Nanobody design notes for an Imm74 family immunity protein

The surface this nanobody covers is made of a strand near the target's amino terminus, a neighbouring group of hydrophobic side chains, and loops bearing methionine and tyrosine. The target is an Imm74 family immunity protein from Gammaproteobacteria. All structures and binding outcomes here are computational predictions, not measured results.

Target sequence: MKITGTNSYIILDDDGRKIKVEGEMVIGGFIADIKSIKNFEPPYKKEELTEETKREYIDKTIKKTVGTYMEIKFE

Starting nanobody (VHH): QVQLQESGGGLVQAGGSLRLSCAASGRTFSIQEMGWFRQAPGKEREFVATIVRSLGTPYYTDSVKGRFTISRDNAKNTVYLQMNSLKPDDTAVYYCAADLLIVFDGGLGEDADYWGQGTQVTVSS

This is the structural model for those sequences.
Amino acid sequence: MKITGTNSYIILDDDGRKIKVEGEMVIGGFIADIKSIKNFEPPYKKEELTEETKREYIDKTIKKTVGTYMEIKFE
Amino acid sequence: QVQLQESGGGLVQAGGSLRLSCAASGRTFSIQEMGWFRQAPGKEREFVATIVRSLGTPYYTDSVKGRFTISRDNAKNTVYLQMNSLKPDDTAVYYCAADLLIVFDGGLGEDADYWGQGTQVTVSS
């Protein structure tokens, strides 16, 4: 999983299937808003983003960033 | 399209100081993160330091903490690396790198969007 973004959003990229999560950059990381997760980004926007898949993206993101200088938390 | 130009390298004795500059030109408003790598002879290129545009929060590799300081001037689209207490092991070509996005999973890497040509730093014993 690749995680990129700006001070106001992150893109969670798992093998080209991307979700955009809005939030706020803070010292030491990023606070992601779970409610902002809607659909996959194009070209996969028509693919169903199930709650199970959302949880998988969230869990991978937390696992990859915990203990680093850019920790991502979901609220 | 972004171009990066490093400057400030040279020869310095151990214990000395140098300040590197990396000036960005082109579509610089889209740059979100800039940083420095170095490559010593016969070694892989390694991460040195990074700074994000929005908060200016720096991050350093362990071997340079307390000796090197990264800073930025957003008005000039320039980042600086102040290198103090230089050691012979700091001898390397120093590269500037830039990304259009912040990399949250491990920071700047070898896949950075833009790279400079490098500037040589040589620290004599």
């Amino acid at each position: 999983m690749k995680i990129t973004g700006t001070n106001s959003y992150i893109i969670l990229d798992d093998d080209g299937r991307k979700i955009k999560v809005e939030g706020e950059m803070v010292i030491g990381g990023f606070i992601a808003d779970i409610k902002s997760i809607k659909n996959f980004e194009p070209p996969y926007k028509k693919e169903e983003l199930t709650e199970e898949t959302k949880r998988e993206y969230i869990d991978k993101t937390i696992k990859k960033t915990v203990g680093t200088y850019m920790e991502i938390k979901f609220e | 399209q972004v171009q990066l130009q490093e400057s400030g390298g040279g020869l310095v004795q151990a214990g000395g100081s140098l300040r590197l500059s990396c000036a960005a030109s082109g579509r610089t408003f889209s740059i979100q993160e800039m940083g420095w790598f170095r490559q010593a002879p016969g070694k892989e290129r390694e991460f040195v330091a990074t700074i994000v545009r929005s908060l200016g929060t720096p991050y350093y590799t362990d071997s340079v903490k307390g000796r090197f300081t990264i800073s930025r001037d957003n008005a000039k689209n320039t980042v600086y690396l102040q290198m103090n207490s230089l050691k012979p092991d700091d001898t390397a070509v120093y590269y500037c790198a830039a990304d259009l996005l912040i990399v949250f999973d491990g920071g700047l890497g070898e896949d950075a969007d833009y790279w400079g040509q490098g500037t040589q730093v040589t620290v004599s014993s």

Numbering runs sequentially along each chain and follows no antibody scheme. In the computed starting complex, binder Ile102 and Phe104 in CDR3 form backbone-to-backbone hydrogen bonds with target Gly5 and Ile3, respectively. Binder Asp105 makes a salt bridge with target Lys64, as does binder Asp111 with target Lys2. CDR2 lies against target Met25, Val26 and Tyr69, and CDR1 meets target Thr6. Each step applies one or more swaps to the reference, the best binder so far, which is initially the starting design.

Step 1. With p.Leu55Tyr in CDR2 and p.Phe104Asn and p.Gly107Lys in CDR3, the design ranks far lower. In the reference, binder Leu55 rests on target Met25 and Val26, and binder Gly107 grazes target Tyr69. Binder Phe104 sits among target Ile3, Thr4, Gly5, Ile10, Met25, Phe30, Met70 and Ile72. The model cannot place the variant reliably. A small polar amide seems a poor substitute for a ring in such hydrophobic surroundings, but the effects of the three swaps cannot be separated.

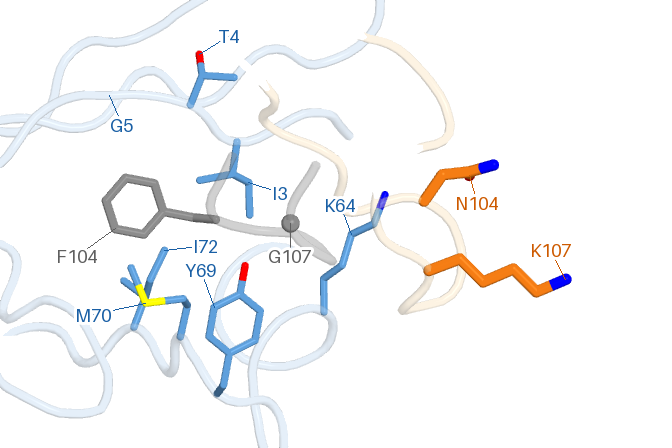
Swaps p.Phe104Asn and p.Gly107Lys, laid onto the reference pose near target Ile3, Tyr69, Met70 and Ile72, with old side chains gray, new ones orange and target residues blue. The close-ups each come from a single predicted structure, whose polar contacts are dashed; a bond that most other predictions lack is treated as absent in the text.

Step 2. The CDR1 swap p.Glu33Gln improves the modelled interface. Binder Glu33 only brushes target Tyr69, whereas Gln33 forms a hydrogen bond with it. Glutamine has about the same reach as glutamate, but it is neutral and can donate as well as accept a hydrogen bond. It may therefore be easier to accommodate beside the tyrosine than a carboxylate, which is costly to remove from water. The swap is kept in the new reference.

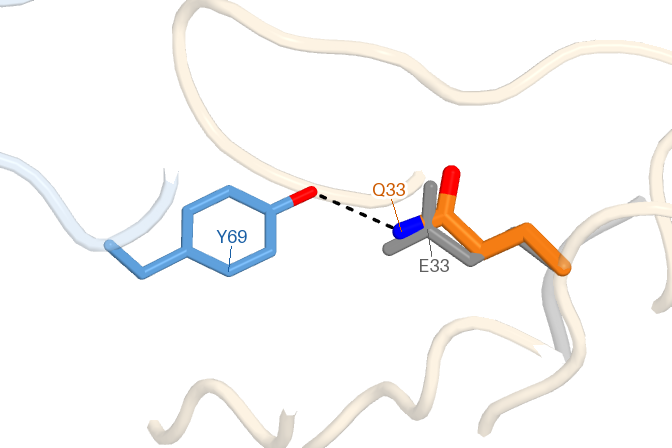
Swap p.Glu33Gln beside target Tyr69.

Step 3. After p.Ile102Val in CDR3, the nanobody is much less likely to bind, by the model. Besides its backbone bond to target Gly5, binder Ile102 leans against target Thr6 and Met25. Valine keeps the branched shape and is just one carbon smaller, yet no dependable pose emerges. Reduced packing may matter in this particular sequence, although the contacts do not explain so large a drop. The reference stands.

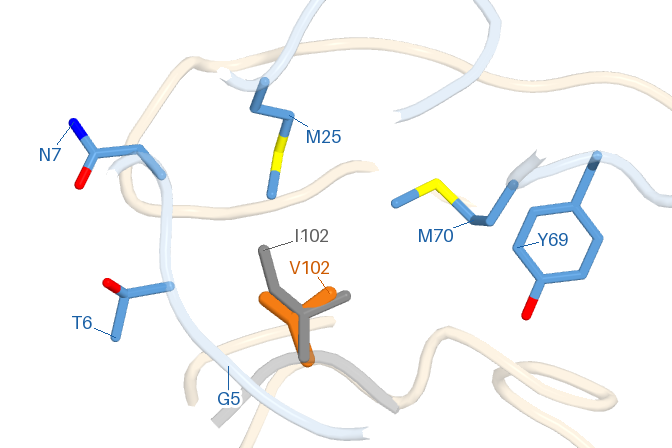
Swap p.Ile102Val with target Gly5, Thr6, Met25 and Met70.

Step 4. The CDR3 swap p.Leu101Arg leaves the ranking about level. Binder Leu101 lies over target Thr4 and Gly5. Arg101 keeps the Thr4 contact, gives up Gly5 and reaches target Tyr9, where it both packs and forms a hydrogen bond. The aliphatic part of arginine can plausibly stand in for leucine, and the added polar contact brings no evident advantage. The reference keeps leucine.

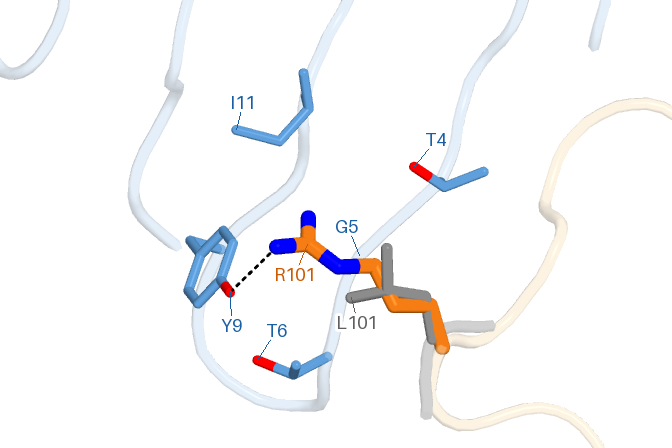
Swap p.Leu101Arg with target Thr4, Gly5, Tyr9 and Ile11.

Step 5. Combining p.Val52Ile and p.Arg53Trp in CDR2 with p.Leu101Glu is expected to leave affinity much as it is. Binder residue 52 shifts from target Met25 to Tyr69 and Met70, and binder Leu55 loses touch with target Val26. Neither arginine nor tryptophan at binder position 53 engages the target consistently. Binder Glu101 lies against target Thr4 and hydrogen-bonds to it. Gains and losses may cancel, or each may be small. None of these swaps is carried forward from this step.

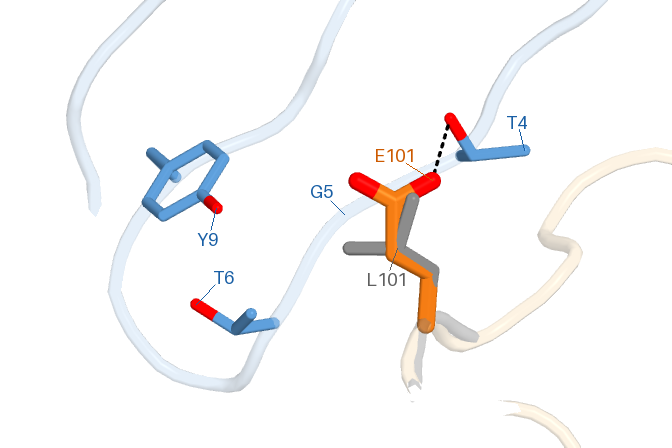
Swap p.Leu101Glu with target Thr4, Gly5, Thr6 and Tyr9.

Step 6. On its own, p.Val52Leu ranks lower. Binder Leu52 contacts target Met70 in place of Met25, and the hydrogen bond between binder Gln33 and target Tyr69 disappears. Leucine branches one carbon farther from the backbone than valine does, so the likely problem is a shape that unsettles neighbouring contacts even though the side chain stays hydrophobic. The swap is dropped.

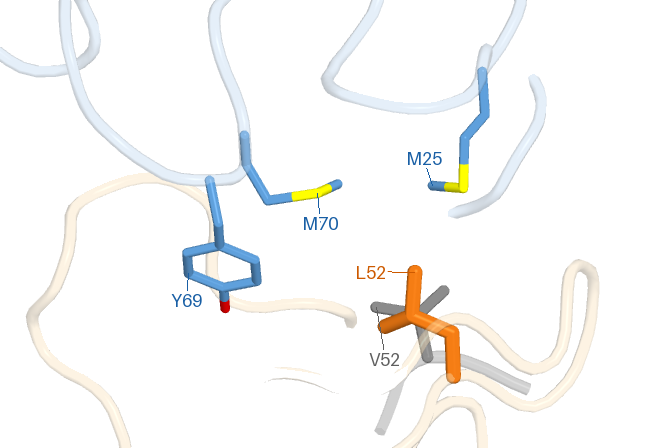
Swap p.Val52Leu among target Met25, Tyr69 and Met70.

Step 7. With p.Phe104Ile, the modelled interface deteriorates sharply. In the current reference, binder Phe104 lies along target Ile3, Thr4 and Gly5 and nestles against Ile10, Phe30, Met70 and Ile72. The isoleucine variant has no trustworthy placement. Hydrophobic character alone appears insufficient here, as a shorter, branched side chain probably cannot fill the space occupied by a flat ring. Phenylalanine stays.

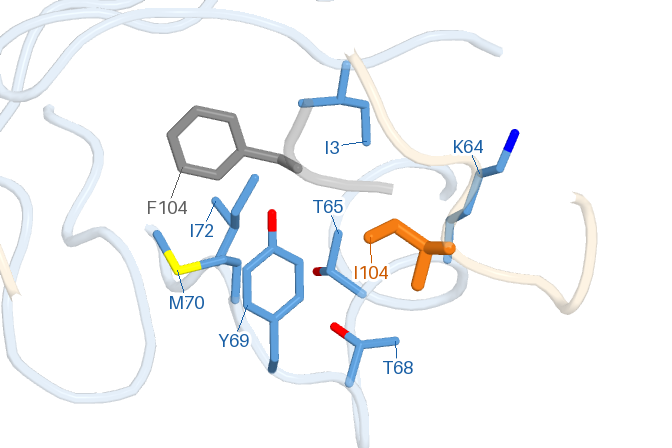
Swap p.Phe104Ile, overlaid on the reference pose, with target Ile3, Lys64, Met70 and Ile72.

Step 8. At the same position, p.Phe104Arg is expected to reduce affinity greatly. The model again fails to settle on a complex, leaving no new contacts to compare with those of the ring. Arginine is long enough, but it would bring a positive charge among target Ile10, Phe30, Met70 and Ile72, whose side chains offer no countercharge. That mismatch is a likely cause, and the reference is unchanged.

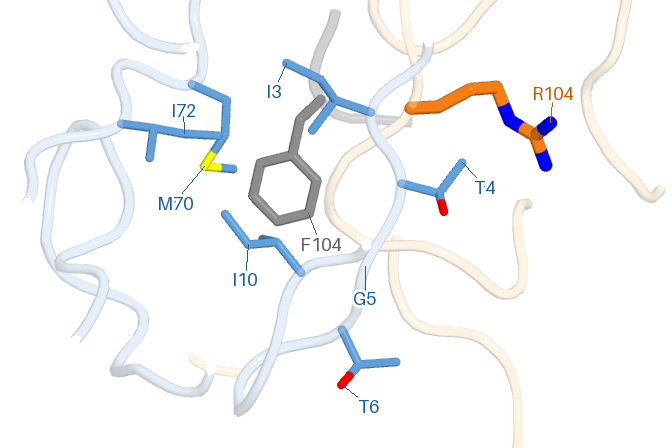
Swap p.Phe104Arg with target Ile3, Ile10, Met70 and Ile72.

Step 9. The CDR3 swap p.Gly107Trp makes binding less likely, by the model. Binder Trp107 only skims target Tyr69, just as glycine does, so the large ring adds no substantial packing. The contacts do not account for the decline, though the extra bulk might disturb the shape of the loop. The swap is not kept.

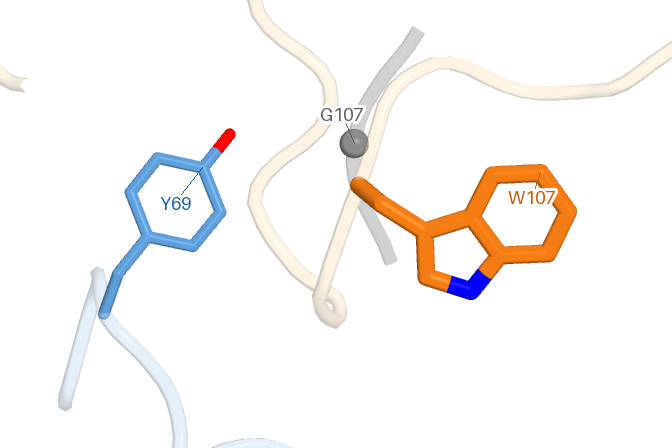
Swap p.Gly107Trp near target Tyr69.

Step 10. The variant carrying p.Ile102Arg ranks far below the reference. Binder Ile102 combines a backbone bond to target Gly5 with packing against Thr6 and Met25, while the arginine variant cannot be positioned with any certainty. A long, charged side chain may fit badly where the two backbones come together beside a methionine. The swap is discarded.

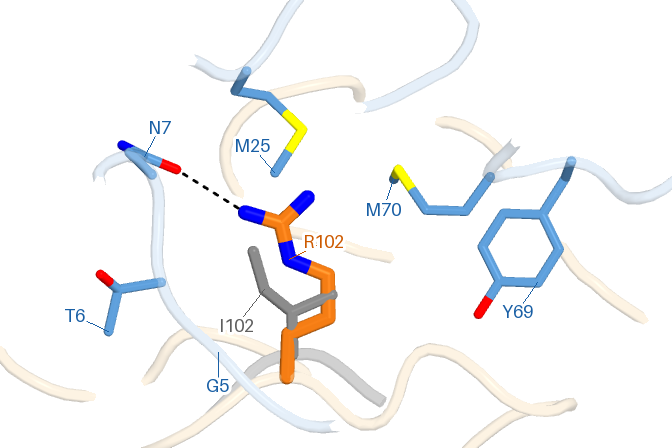
Swap p.Ile102Arg with target Gly5, Thr6, Asn7 and Met25.

Step 11. The swap p.Ile102Phe brings a large loss of predicted affinity. The model offers no reliable arrangement to replace the isoleucine's contacts with target Gly5, Thr6 and Met25. Since phenylalanine is nonpolar, charge cannot be the only difficulty at binder position 102. The ring may be too bulky to let the backbones pair. The reference holds.

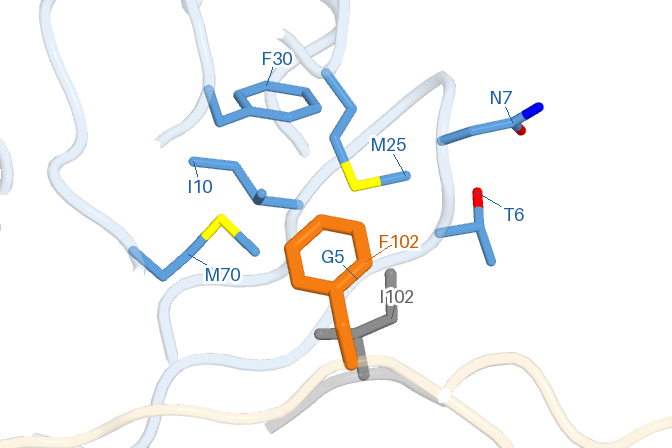
Swap p.Ile102Phe with target Gly5, Thr6, Met25 and Phe30.

Step 12. Together, p.Leu55Arg and p.Phe104Gly make the modelled interface deteriorate severely. In the reference, binder Leu55 covers target Met25, Val26 and Ile27, and binder Phe104 occupies the hydrophobic cluster. The variant yields no credible pose. Glycine removes the ring altogether and arginine puts a charge by a nonpolar loop, so either swap could contribute. Both are dropped.

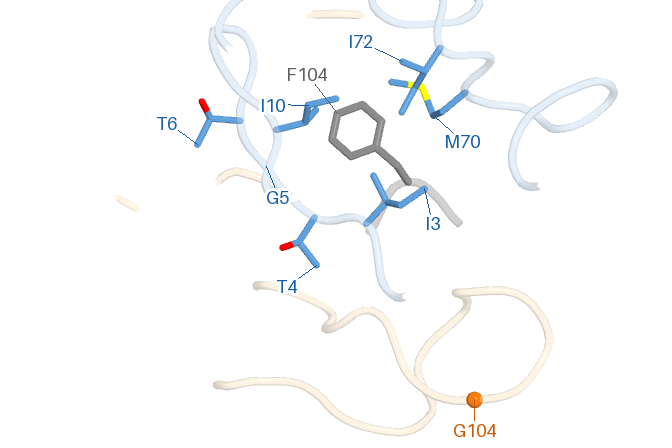
Swap p.Phe104Gly, laid onto the reference pose, with target Ile3, Ile10, Met70 and Ile72.

Step 13. With p.Leu101Arg, p.Ile102Val and p.Phe104Tyr, all in CDR3, the design ranks higher. Binder Tyr104 preserves the ring's packing and the backbone bond to target Ile3, and adds a hydrogen bond to the backbone of target Thr6. Binder Val102 retains the bond to target Gly5 and the contact with Met25, but no longer rests on Thr6. Binder Arg101 covers target Thr4 and Gly5, as leucine does. The tyrosine hydroxyl is an attractive explanation, but that swap is never tested alone. Singly, Arg101 is neutral and Val102 is strongly unfavorable, so the effect of a swap appears to depend on its neighbours. All three enter the reference.

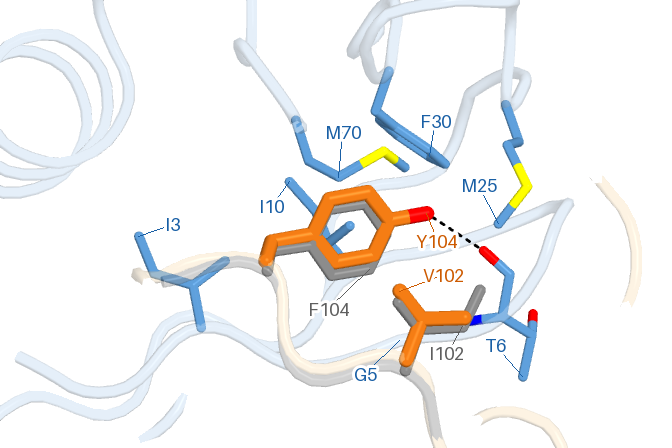
Swaps p.Phe104Tyr and p.Ile102Val with target Ile3, Gly5, Thr6, Met25 and Phe30.

Step 14. The combination of p.Gln33Phe, p.Val102Tyr and p.Gly106Ile is far less likely to bind, by the model. No well-defined complex is obtained. Phenylalanine has no polar side-chain group to reproduce the hydrogen bond from binder Gln33 to target Tyr69. Tyrosine puts another ring at binder position 102, recalling step 11, and isoleucine may stiffen CDR3 where Gly106 passes lightly by target Tyr69. Any of these could be responsible, and none is retained.

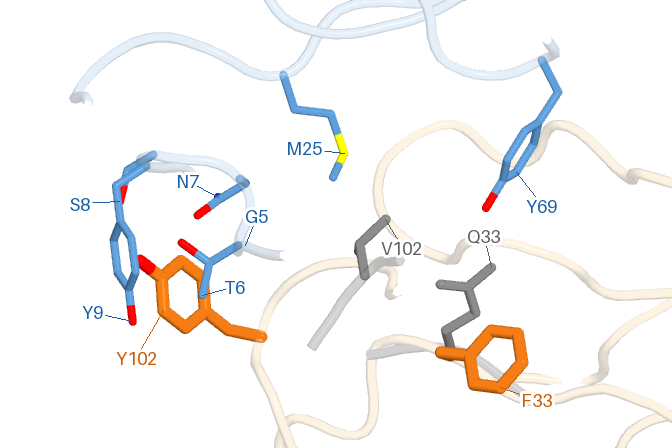
Swaps p.Val102Tyr and p.Gln33Phe, overlaid on the reference pose, with target Gly5, Thr6, Met25 and Tyr69.

Step 15. Pairing p.Val52Ile with p.Gly107Pro is expected to enhance affinity. Binder Ile52 keeps valine's contact with target Met25 and extends to Tyr69 and Met70. Binder Pro107 remains at the fringe of target Tyr69, and a backbone hydrogen bond from binder Val103 to that tyrosine is lost. Isoleucine adds a carbon while preserving valine's branch point, which may suit this patch better than leucine does, and proline may steady the loop. Neither swap can take sole credit, especially as Ile52 is also part of the neutral combination in step 5. Both are carried forward.

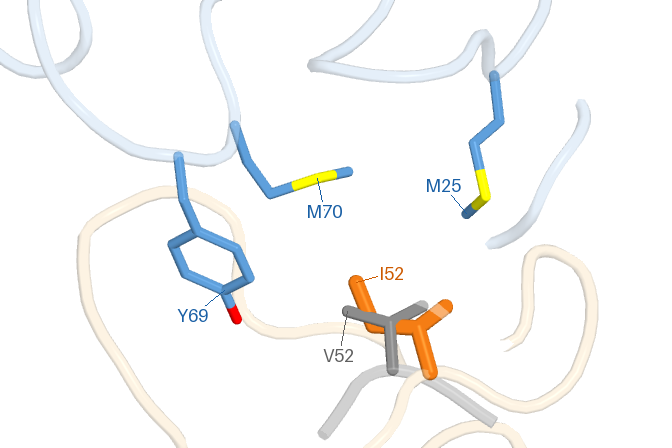
Swap p.Val52Ile among target Met25, Tyr69 and Met70.

Step 16. The swap p.Tyr104Trp ranks much lower. Binder Tyr104 fits against target Ile10, Phe30, Met70 and Ile72 while bonding to the Thr6 backbone, whereas the tryptophan variant finds no convincing position. Its fused rings are larger and carry no hydroxyl, which suggests that this site limits the size and shape of an aromatic group. Tyrosine remains in the reference.

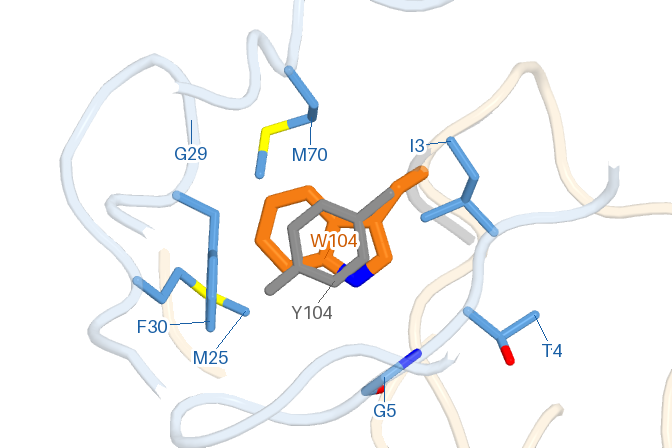
Swap p.Tyr104Trp with target Ile3, Met25, Phe30 and Met70.

Step 17. With p.Ile52Leu, p.Tyr59Ser and p.Val102Lys, predicted affinity falls steeply. The variant's placement is too uncertain to give new contacts. In the reference, binder Ile52 spans target Met25, Tyr69 and Met70, binder Tyr59 leans on target Tyr69, and binder Val102 meets target Met25. Leucine repeats the shape seen in step 6, serine removes a ring, and lysine brings a charge as arginine does in step 10. Their separate costs are unknown, and all are set aside.

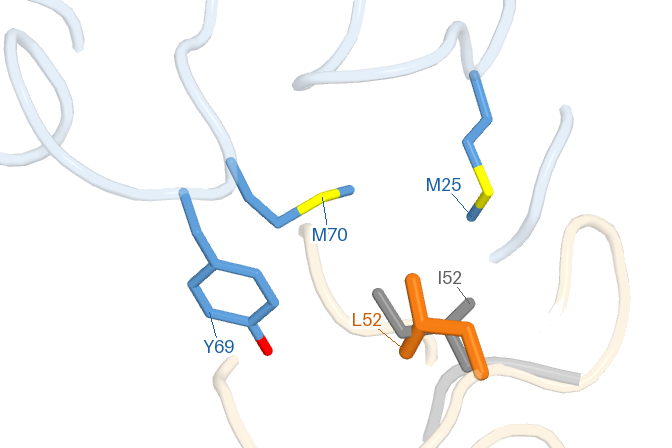
Swap p.Ile52Leu, laid onto the reference pose, with target Met25, Tyr69 and Met70.

Step 18. With p.Pro58Thr in CDR2, the modelled interface improves. Binder Pro58 has no lasting contact with the target, and Thr58 makes only a glancing one with target Tyr69. Nearby, however, binder Ser54 now settles against target Met25. Releasing proline's constraint on the backbone may let CDR2 adjust, which would make the benefit indirect. This variant becomes the reference.

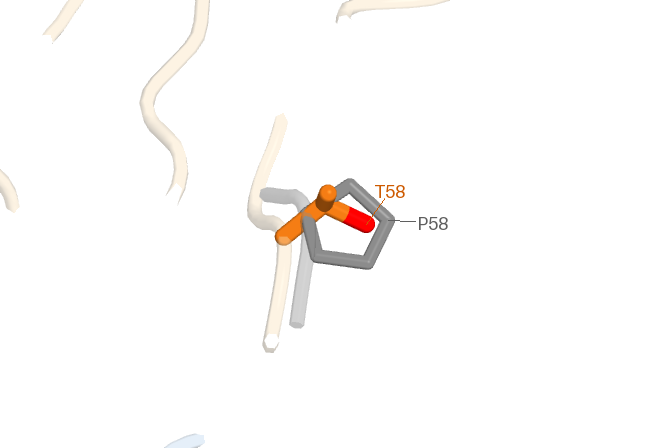
Swap p.Pro58Thr, with no target residue near enough to be drawn.

Step 19. The CDR2 swap p.Tyr59Arg is expected to reduce affinity. Binder Arg59 still lies against target Tyr69, but the contact between binder Ser54 and target Met25 is lost. An aromatic ring may be a better partner for the target's tyrosine, and a firmer support for CDR2, than a flexible charged chain. The reference keeps Tyr59.

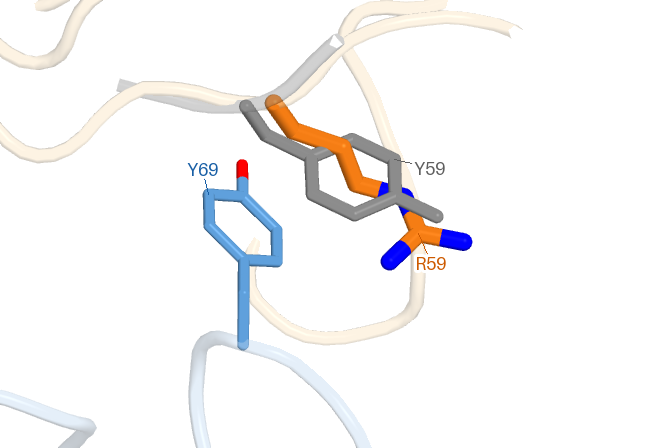
Swap p.Tyr59Arg beside target Tyr69.

The best design overall is the one from step 18, which ranks far higher than the start. It carries p.Glu33Gln, p.Val52Ile, p.Pro58Thr, p.Leu101Arg, p.Ile102Val, p.Phe104Tyr and p.Gly107Pro, and the model is confident of its interface.

Final nanobody: QVQLQESGGGLVQAGGSLRLSCAASGRTFSIQQMGWFRQAPGKEREFVATIIRSLGTTYYTDSVKGRFTISRDNAKNTVYLQMNSLKPDDTAVYYCAADLRVVYDGPLGEDADYWGQGTQVTVSS

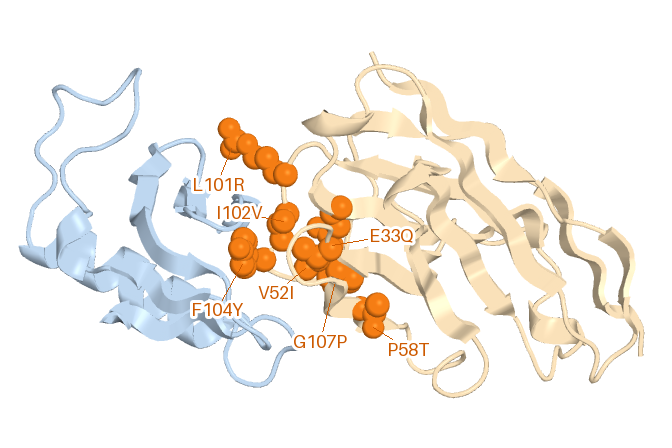
The whole final complex, with the target pale blue, the binder pale orange and the side chains that differ from the start as orange spheres.

Against this target, the predictions favor a CDR3 that pairs its backbone with target Ile3 and Gly5 and sets a six-membered aromatic ring among target Ile10, Phe30, Met70 and Ile72. Binder position 104 supplies that ring as phenylalanine or, in the best design, as a tyrosine that also bonds to the target's Thr6 backbone. Isoleucine, arginine and tryptophan are each strongly disfavored there. Binder position 102 suits a compact, branched hydrophobic residue, with rings and long cationic chains best avoided. Isoleucine serves alongside Phe104, while valine fares well only in the company of Arg101 and Tyr104. Binder position 101 appears more tolerant, and position 107 accepts glycine or proline more readily than tryptophan. Binder Asp105 and Asp111 retain their salt bridges to target Lys64 and Lys2, though no swap tests their importance.

Around target Met25, Tyr69 and Met70, the predictions favor valine or isoleucine over leucine at binder position 52, tyrosine over arginine at 59, and threonine over proline at 58, with binder Leu55 covering the adjoining nonpolar loop. Glutamine is preferred to glutamate at binder position 33, although its bond to target Tyr69 is not among the final design's main contacts. Overall, the model favors closely fitted nonpolar side chains around the paired backbones, and disfavors added charge or excess bulk within that hydrophobic centre.